Substitutions in a minibinder for an HxlR family regulator

A phenylalanine on one of the target's helices is the most distinctive residue of this site, an aromatic ring with a proline nearby and several arginines in the neighbouring loops. The target is an HxlR family transcriptional regulator from Actinomycetes, and the binder is a helical protein of 66 residues.

Target sequence: MSPESKISGPIDDEPACSIERSLQILGERWALLVLREIFAGRHRFAEIQASLGVAPNLLSARLKLLVEAGVVRTRTYQEPGSRHRRSYHLTQAGEELRIVLAALQQWGDRHRPRPSGPSSLRRTRSTGEAVNVGFVDEEGREVPCAEVAFVVEPAPGD

Starting binder: MNEYVEALEEVLDNEELKEEALDYIEIIVDEKIPISKELKERIIDFLEKYGDKSDDYYYELKKSLQ

Folding the sequences together gives this model.
């Protein structure tokens, strides 16, 4: 006979580490590169596939993962008597990953540089000025990376 | 081999990608990309299996391949 359920309410089965939770989605090979294509304005499967050179079945699996995770959404329409067409777009959660991609790009340019230099740059839309990823405090002042500590929060009720 | 032709050959075998197959077929027709006789026959079989024969879209697409 199985033990009786010890749970009287919801169980938190999620990993405690937020990076680990993020990697459940973003840690799959190609996931971040698929997102980069959508950020670049490629919304059709064939456009994304041709740009990445990835096998169609792998791209399908990654897009499905991103859609199920609420990072990407599909748009479809179908007129009477016609086929429906599908395109892939970022959700609000997906748009917030822009800074993650930028941080990876910045790190990669510094520590894994190409001899020919960066393939793309980050610039503001309004002025065209270069931007970097960094830490800011609540007053918008830059905080050096060495000053930032990751501090573990106590669980509520402990 | 053209990258759209290579992709279509894989996509035609995946039932979850039926709508995407149509995207590749449209590209091949619109850009007049050369395809083998064998691939043309696979595309026509696909269109007949999954298309609505009363639908002008599928009829015209199939006609463009023949």
């Amino acid at each position: 006979m199985s033990p009786e359920s010890k749970i009287s309410g919801p169980i938190d089965d999620e990993p405690a580490c937020s990076i680990e939770r993020s990697l459940q989605i973003l840690g799959e090979r190609w996931a971040l590169l698929v997102l980069r294509e959508i950020f670049a304005g490629r919304h059709r499967f064939a456009e994304i596939q041709a740009s990445l050179g990835v096998a169609p079945n792998l791209l399908s699996a990654r897009l499905k993962l991103l859609v199920e995770a609420g990072v990407v959404r599909t748009r479809t329409y179908q007129e009477p008597g016609s086929r429906h067409r599908r395109s892939y777009h970022l959700t609000q959660a997906g748009e917030e990953l822009r800074i993650v991609l930028a941080a990876l790009q910045q790190w990669g340019d510094r520590h894994r540089p190409r001899p020919s230099g960066p393939s793309s740059l980050r610039r503001t839309r309004s002025t065209g000025e270069a931007v970097n990823v960094g830490f800011v405090d609540e007053e918008g002042r830059e905080v050096p990376c060495a000053e930032v500590a990751f501090v573990v929060e106590p669980a509520p009720g402990d | 081999m053209n990258e759209y032709v290579e992709a279509l050959e894989e996509v035609l075998d995946n039932e979850e990608l039926k709508e995407e197959a149509l995207d590749y077929i449209e590209i091949i027709v619109d850009e007049k990309i050369p395809i083998s006789k064998e691939l043309k026959e696979r595309i026509i079989d696909f269109l007949e299996k999954y298309g609505d024969k009363s639908d002008d879209y599928y009829y015209e697409l199939k006609k463009s391949l023949q």

Structures and outcomes alike are computed rather than measured, with each effect inferred by comparing modelled interfaces.

At the start, the binder's first helix and the following loop lie against target A50, P56, N57, F45 and S60. Its second helix covers target F45, A46 and Q49 and pairs acidic side chains with target R83, R85 and R86, while its fourth helix also reaches R83. Each step makes one substitution in the incumbent, the best design so far, and is judged against it.

Step 1. How would binding to the target shift if the binder took on E16Y?

Prediction: It would probably not shift. Binder E16, in the loop after the first helix, only grazes target K64, and the tyrosine finds no lasting partner. The glancing contact between opposite charges seems to be worth little. The starting design remains the incumbent.

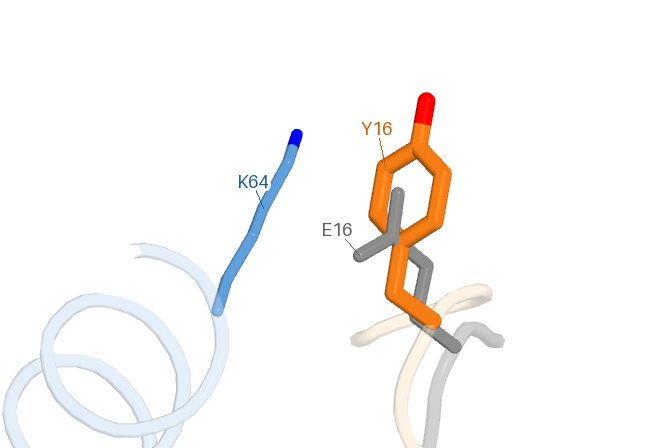
E16Y beside target K64, with the old side chain in gray, the new one in orange and target residues in blue. These views use one predicted model apiece and draw its polar contacts as dashes; some don't hold up in repeat predictions, and the text doesn't count them.

Step 2. After D55W, how well does this binder bind?

Prediction: Probably less well than before. Binder D55, in a loop, brushes target G81 and S82, whereas the tryptophan rests against target R83. Contacts appear elsewhere too, including a salt bridge from binder E26 to target R44, but binder E10 loses its hydrogen bonds and packing with target N57. An aromatic ring can pair well with arginine, yet accommodating this one may disturb the wider fit. D55 stays.

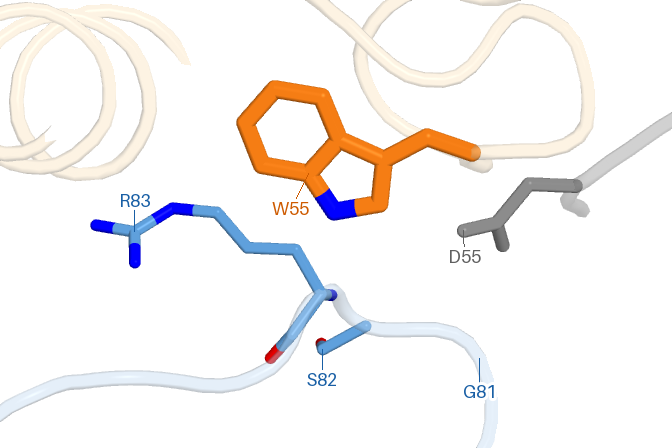
D55W near target G81, S82 and R83, with the old binder laid onto the new pose.

Step 3. Does E20V make this binder stickier to the target?

Prediction: No, less sticky. In the second helix, binder E20 lies against target F45 and forms a salt bridge with target R86. Valine keeps the contact with the ring but cannot pair with a charge. Binder L17 also leaves F45, and binder E10 loses its bond to the backbone of target N57. Glutamate probably suits this spot because it offers both a nonpolar stem and a polar tip, and it is retained.

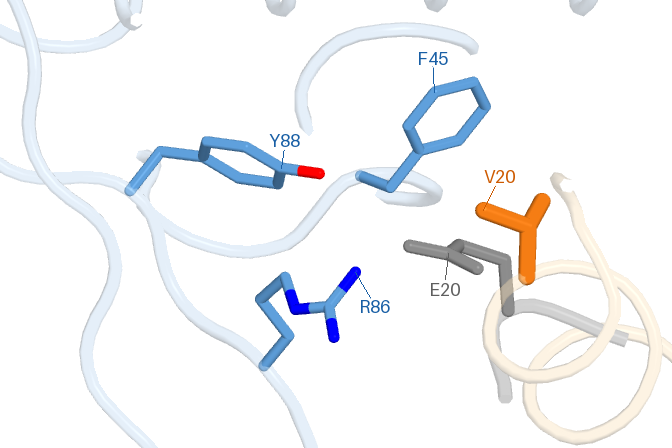
E20V with target F45, R86 and Y88.

Step 4. Would Y57F leave the binder binding the target any differently from the incumbent?

Prediction: Yes, more weakly. Binder Y57, in the fourth helix, both leans on target R83 and hydrogen bonds to it. Phenylalanine keeps the packing but lacks the hydroxyl, so that bond goes, along with one from the backbone of binder E19 to the same arginine. The hydroxyl may help hold this flexible side chain in place. Y57 stays.

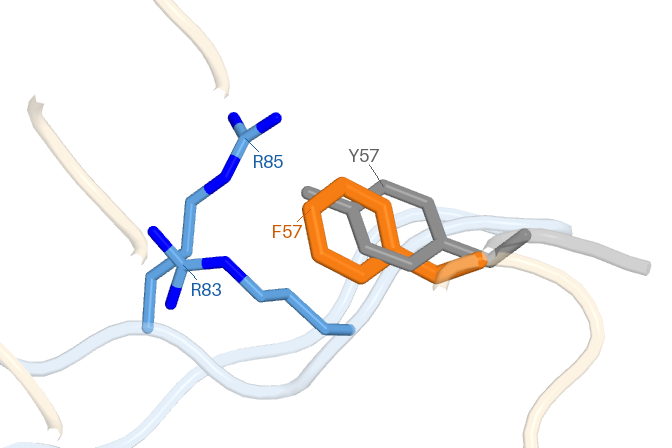
Y57F with target R83 and R85.

Step 5. What would happen to binding if the binder took on V5A?

Prediction: It would probably strengthen. Neither valine nor alanine at this position in the first helix has a stable contact with the target, so the contacts do not explain the gain. Alanine favors helices more than valine does and might steady this one. V5A joins the incumbent.

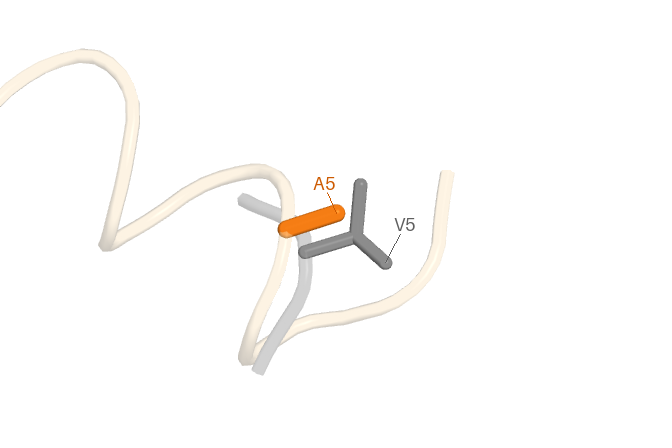
V5A, with no target residue close enough to be drawn.

Step 6. After D23S, how well does this binder bind?

Prediction: Probably less well than before. In the current incumbent, binder D23 in the second helix forms salt bridges with target R44 and R83. Serine gives up both and sits against target F45, and the binder adopts a different pose. In this setting the new contact apparently fails to repay the lost charge pairs. The incumbent keeps D23.

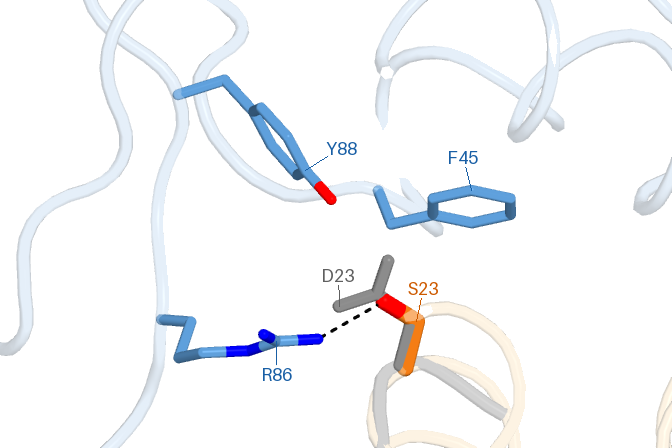
D23S with target F45, R86 and Y88, the old binder laid onto the new pose.

Step 7. Does E60N make this binder stickier to the target?

Prediction: No, about equally sticky. Binder position 60, in the fourth helix, has no consistent target contact as either glutamate or asparagine. Removing its charge seems to matter little, and the substitution is not carried forward.

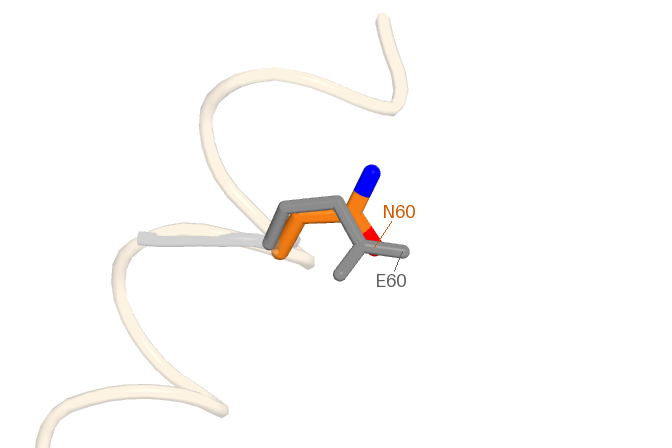
E60N, with no target residue near enough to show.

Step 8. Would E31K change how the binder binds compared with the incumbent?

Prediction: Yes, it would bind more strongly. Binder position 31, in the second helix, forms no lasting contact with the target before or after, so no direct interaction accounts for the result. Reversing a charge on this acid-rich helix could ease repulsion within the binder, though that is conjecture. The incumbent now carries V5A+E31K.

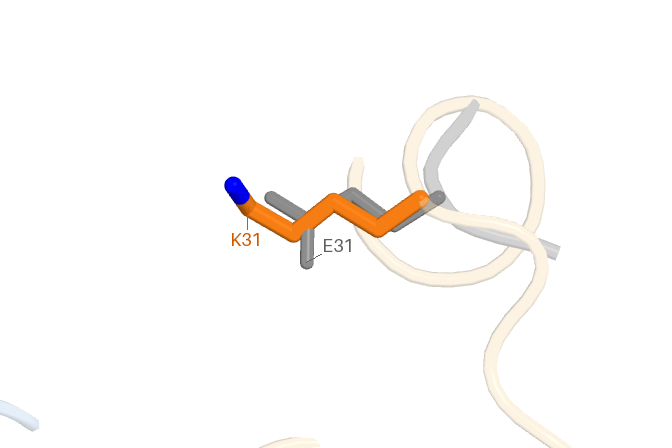
E31K, with no target residue within drawing range.

Step 9. How would binding shift if the binder took on A7G?

Prediction: It would likely weaken. Binder A7, in the first helix, only skims target Q49 and P56, as does the glycine. Around it, binder E3, Y4 and L17 gain packing with target A50, A46 and P56 respectively, while binder E10 loses its hold on target N57. Glycine tends to loosen a helix, which may outweigh the added contacts. A7 stays.

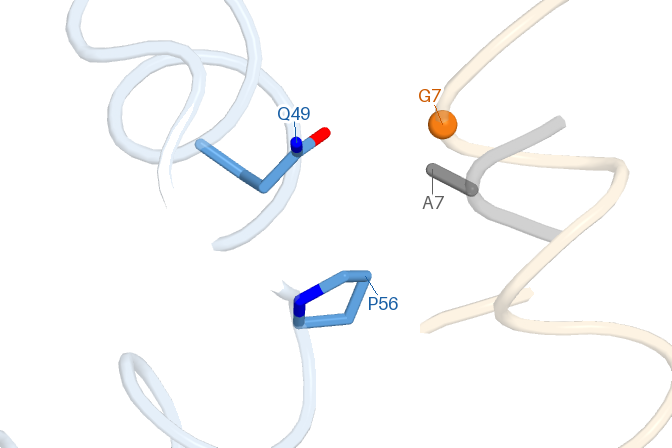
A7G beside target Q49 and P56.

Step 10. After D23S, now on the V5A+E31K background, how well does this binder bind?

Prediction: Probably better than before. Here binder D23 has a salt bridge only with target R83. The serine trades it for hydrogen bonds to the backbone of target F45 and A46, along with packing against F45. The pose shifts, bringing binder Y4 against target A46 and binder L17 against target P56 and N57, while binder E10 lets go of N57.

A small hydroxyl side chain can approach a backbone closely, and this probably seats the helix better. In step 6 the same substitution gave up more salt bridging and gained no such bonds. The two backgrounds differ only by E31K, so the value of serine appears to depend on its context and the resulting pose. The incumbent becomes V5A+D23S+E31K.

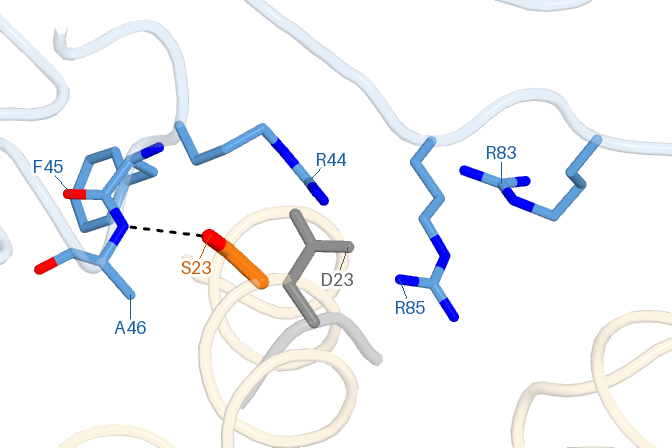
D23S among target R44, F45, A46, R83 and R85.

Step 11. Does E26R make this binder stickier to the target?

Prediction: No, far less sticky. Binder E26, in the second helix, forms a salt bridge with target R44 and lies against target R85. With arginine there, the model finds no reliable placement for the binder. A positive charge facing these arginines would plausibly turn attraction into repulsion. E26 stays.

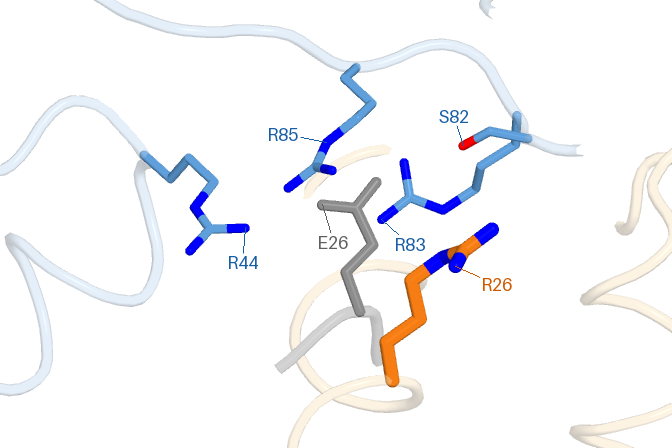
E26R with target R44, S82, R83 and R85.

Step 12. Would I27K leave the binder binding any differently from the incumbent?

Prediction: Yes, much more weakly. Binder I27, in the second helix, sits against target A46, while the lysine holds on to nothing on the target. The pose moves, and binder Y4 loses target A46, L17 loses target N57, and E20 loses a hydrogen bond to target S60. Binder E10 regains its bonds to N57, to no avail. A charged side chain seems a poor match for this small nonpolar patch, and I27 is kept.

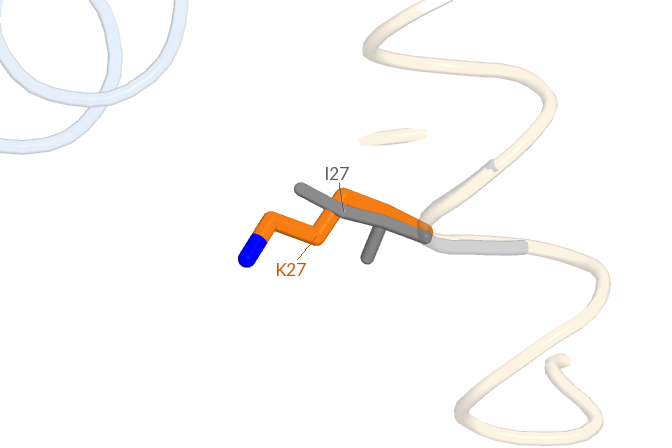
I27K, with the old binder laid onto the new pose and no target residue close enough to be drawn.

Step 13. How would binding to the target shift if the binder took on N14Y?

Prediction: It would probably not shift. Binder N14, in the loop after the first helix, hydrogen bonds to target N57. Tyrosine loses that bond and finds no regular partner, while binder I27 picks up contact with target R44. The bond looks dispensable, perhaps because water can replace it. The incumbent is unchanged.

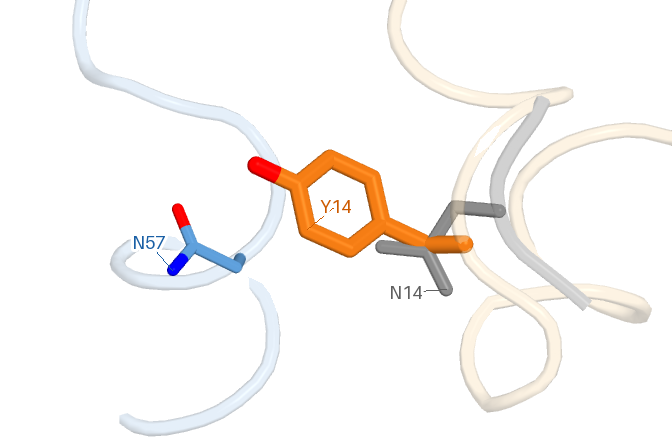
N14Y beside target N57.

Step 14. After V11D, how well does this binder bind?

Prediction: Probably far less well than before. Binder V11, in the first helix, rests on target P56, and with aspartate the binder has no dependable modelled pose. Proline's ring offers a nonpolar surface and no hydrogen bond donor, so a carboxylate pressed against it would likely shed water without compensation. V11 stays.

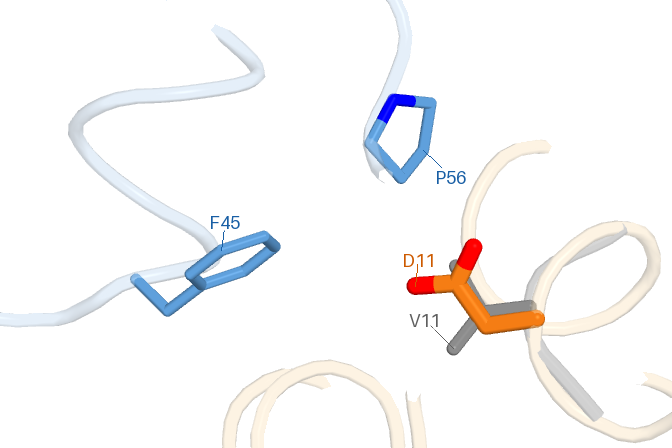
V11D near target F45 and P56, with the variant laid onto the earlier design's pose.

Step 15. Does L17W make this binder stickier to the target?

Prediction: No, much less sticky. From its loop, binder L17 nestles against target P56 and N57. The tryptophan variant cannot be placed on the target with confidence. Both side chains are hydrophobic, so the likely difficulty is that the large, rigid ring does not fit the space. L17 is retained.

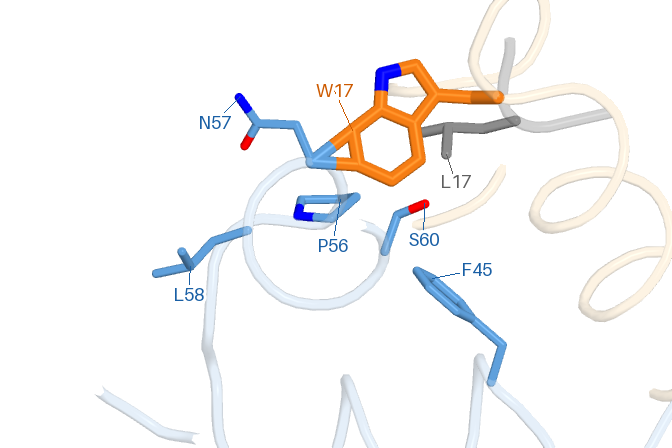
L17W among target F45, P56, N57, L58 and S60.

Step 16. Would L17V leave the binder binding the target any differently from the incumbent?

Prediction: Yes, more weakly. Valine still touches target P56 and N57, but binder N14, E19 and E20 lose their contacts with target N57, R86 and S60 respectively. New packing of binder I27 with target R44 and binder Y57 with target R85 does not compensate. Taken with the tryptophan result, this suggests that leucine's size and shape set the spacing for its neighbours. L17 stays.

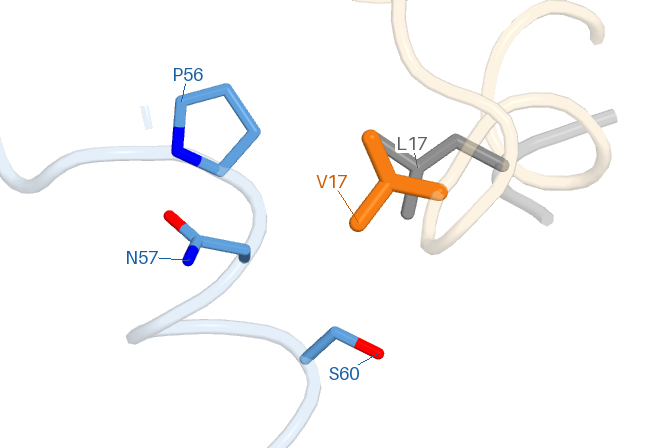
L17V with target P56, N57 and S60.

Step 17. What would happen to binding if the binder took on L22M?

Prediction: It would likely weaken. Binder L22, in the second helix, touched target R83 at the start but has no persistent target contact in the incumbent. Methionine reaches target R85, and binder I27 gains target R44, so the contacts do not explain the decline. Leucine may support the binder's own fold better than the more flexible methionine, and it is kept.

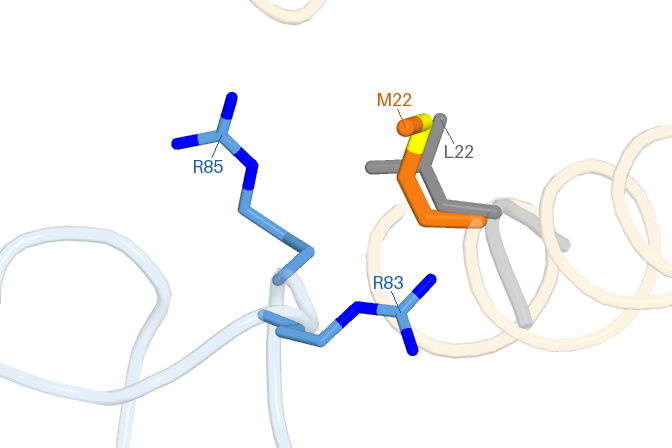
L22M with target R83 and R85.

Step 18. After L22Q, how well does this binder bind?

Prediction: Probably much less well than before. Like the leucine, glutamine makes no stable target contact. Binder E19 loses its packing with target R86, while binder I27 gains target R44 and binder D30 forms a salt bridge with target R83. These changes hardly account for so large a drop. If position 22 supports the fold, a polar side chain would disturb it more than methionine does, which fits both results. L22 stays.

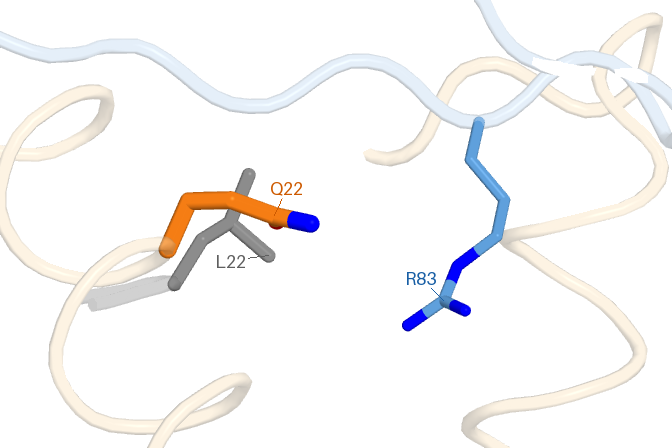
L22Q near target R83.

Step 19. Does I27V make this binder stickier to the target?

Prediction: No, about equally sticky. Where isoleucine sits against target A46, the shorter valine only brushes target R44, A46 and E47. Binder Y24 gains packing with target Q49, and binder D55 a salt bridge with target R83. Set beside I27K, this suggests that nonpolar character matters more here than exact size. The incumbent keeps I27.

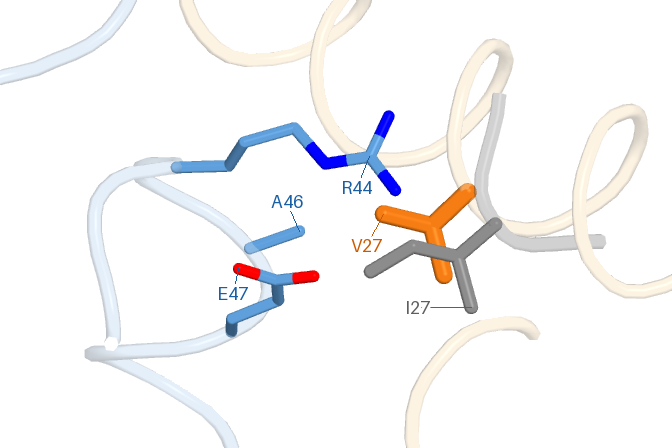
I27V with target R44, A46 and E47.

The best design overall is V5A+D23S+E31K. It is predicted to bind far better than the starting design, and its interface is modelled with confidence.

Final binder: MNEYAEALEEVLDNEELKEEALSYIEIIVDKKIPISKELKERIIDFLEKYGDKSDDYYYELKKSLQ

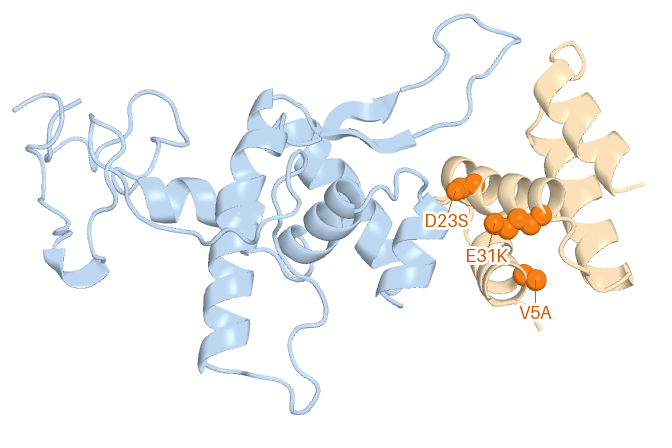
The final complex, with the target in pale blue, the binder in pale orange and the side chains that differ from the start as orange spheres.

For this target, the predictions favor an interface centred on target F45 and A46. Binder S23 bonds to their backbone, an advantage seen only with K31 present, while Y24 covers both and hydrogen bonds to target Q49. Position 27 suits a nonpolar side chain, isoleucine or valine, and position 20 favors glutamate over valine, finally lying against F45 and bonding to target S60. Binder E3 and Y4, neither varied, extend the interface to target A50.

Around target P56, the predictions favor moderate hydrophobic side chains, valine at binder 11 and leucine at 17, while the hydrogen bonds from binder E10 and N14 to target N57 appear expendable. Facing the arginines they favor acids, with binder E26 paired to target R44 and the untested D30 to target R85. Outside the final interface, they prefer binder A5, A7, L22 and K31, with D55 and Y57 supported in the starting pose.

The largest predicted losses come from a positive charge at binder 26 or 27, an acid at 11, a bulky ring at 17 and a polar side chain at 22, so these are the changes to avoid first.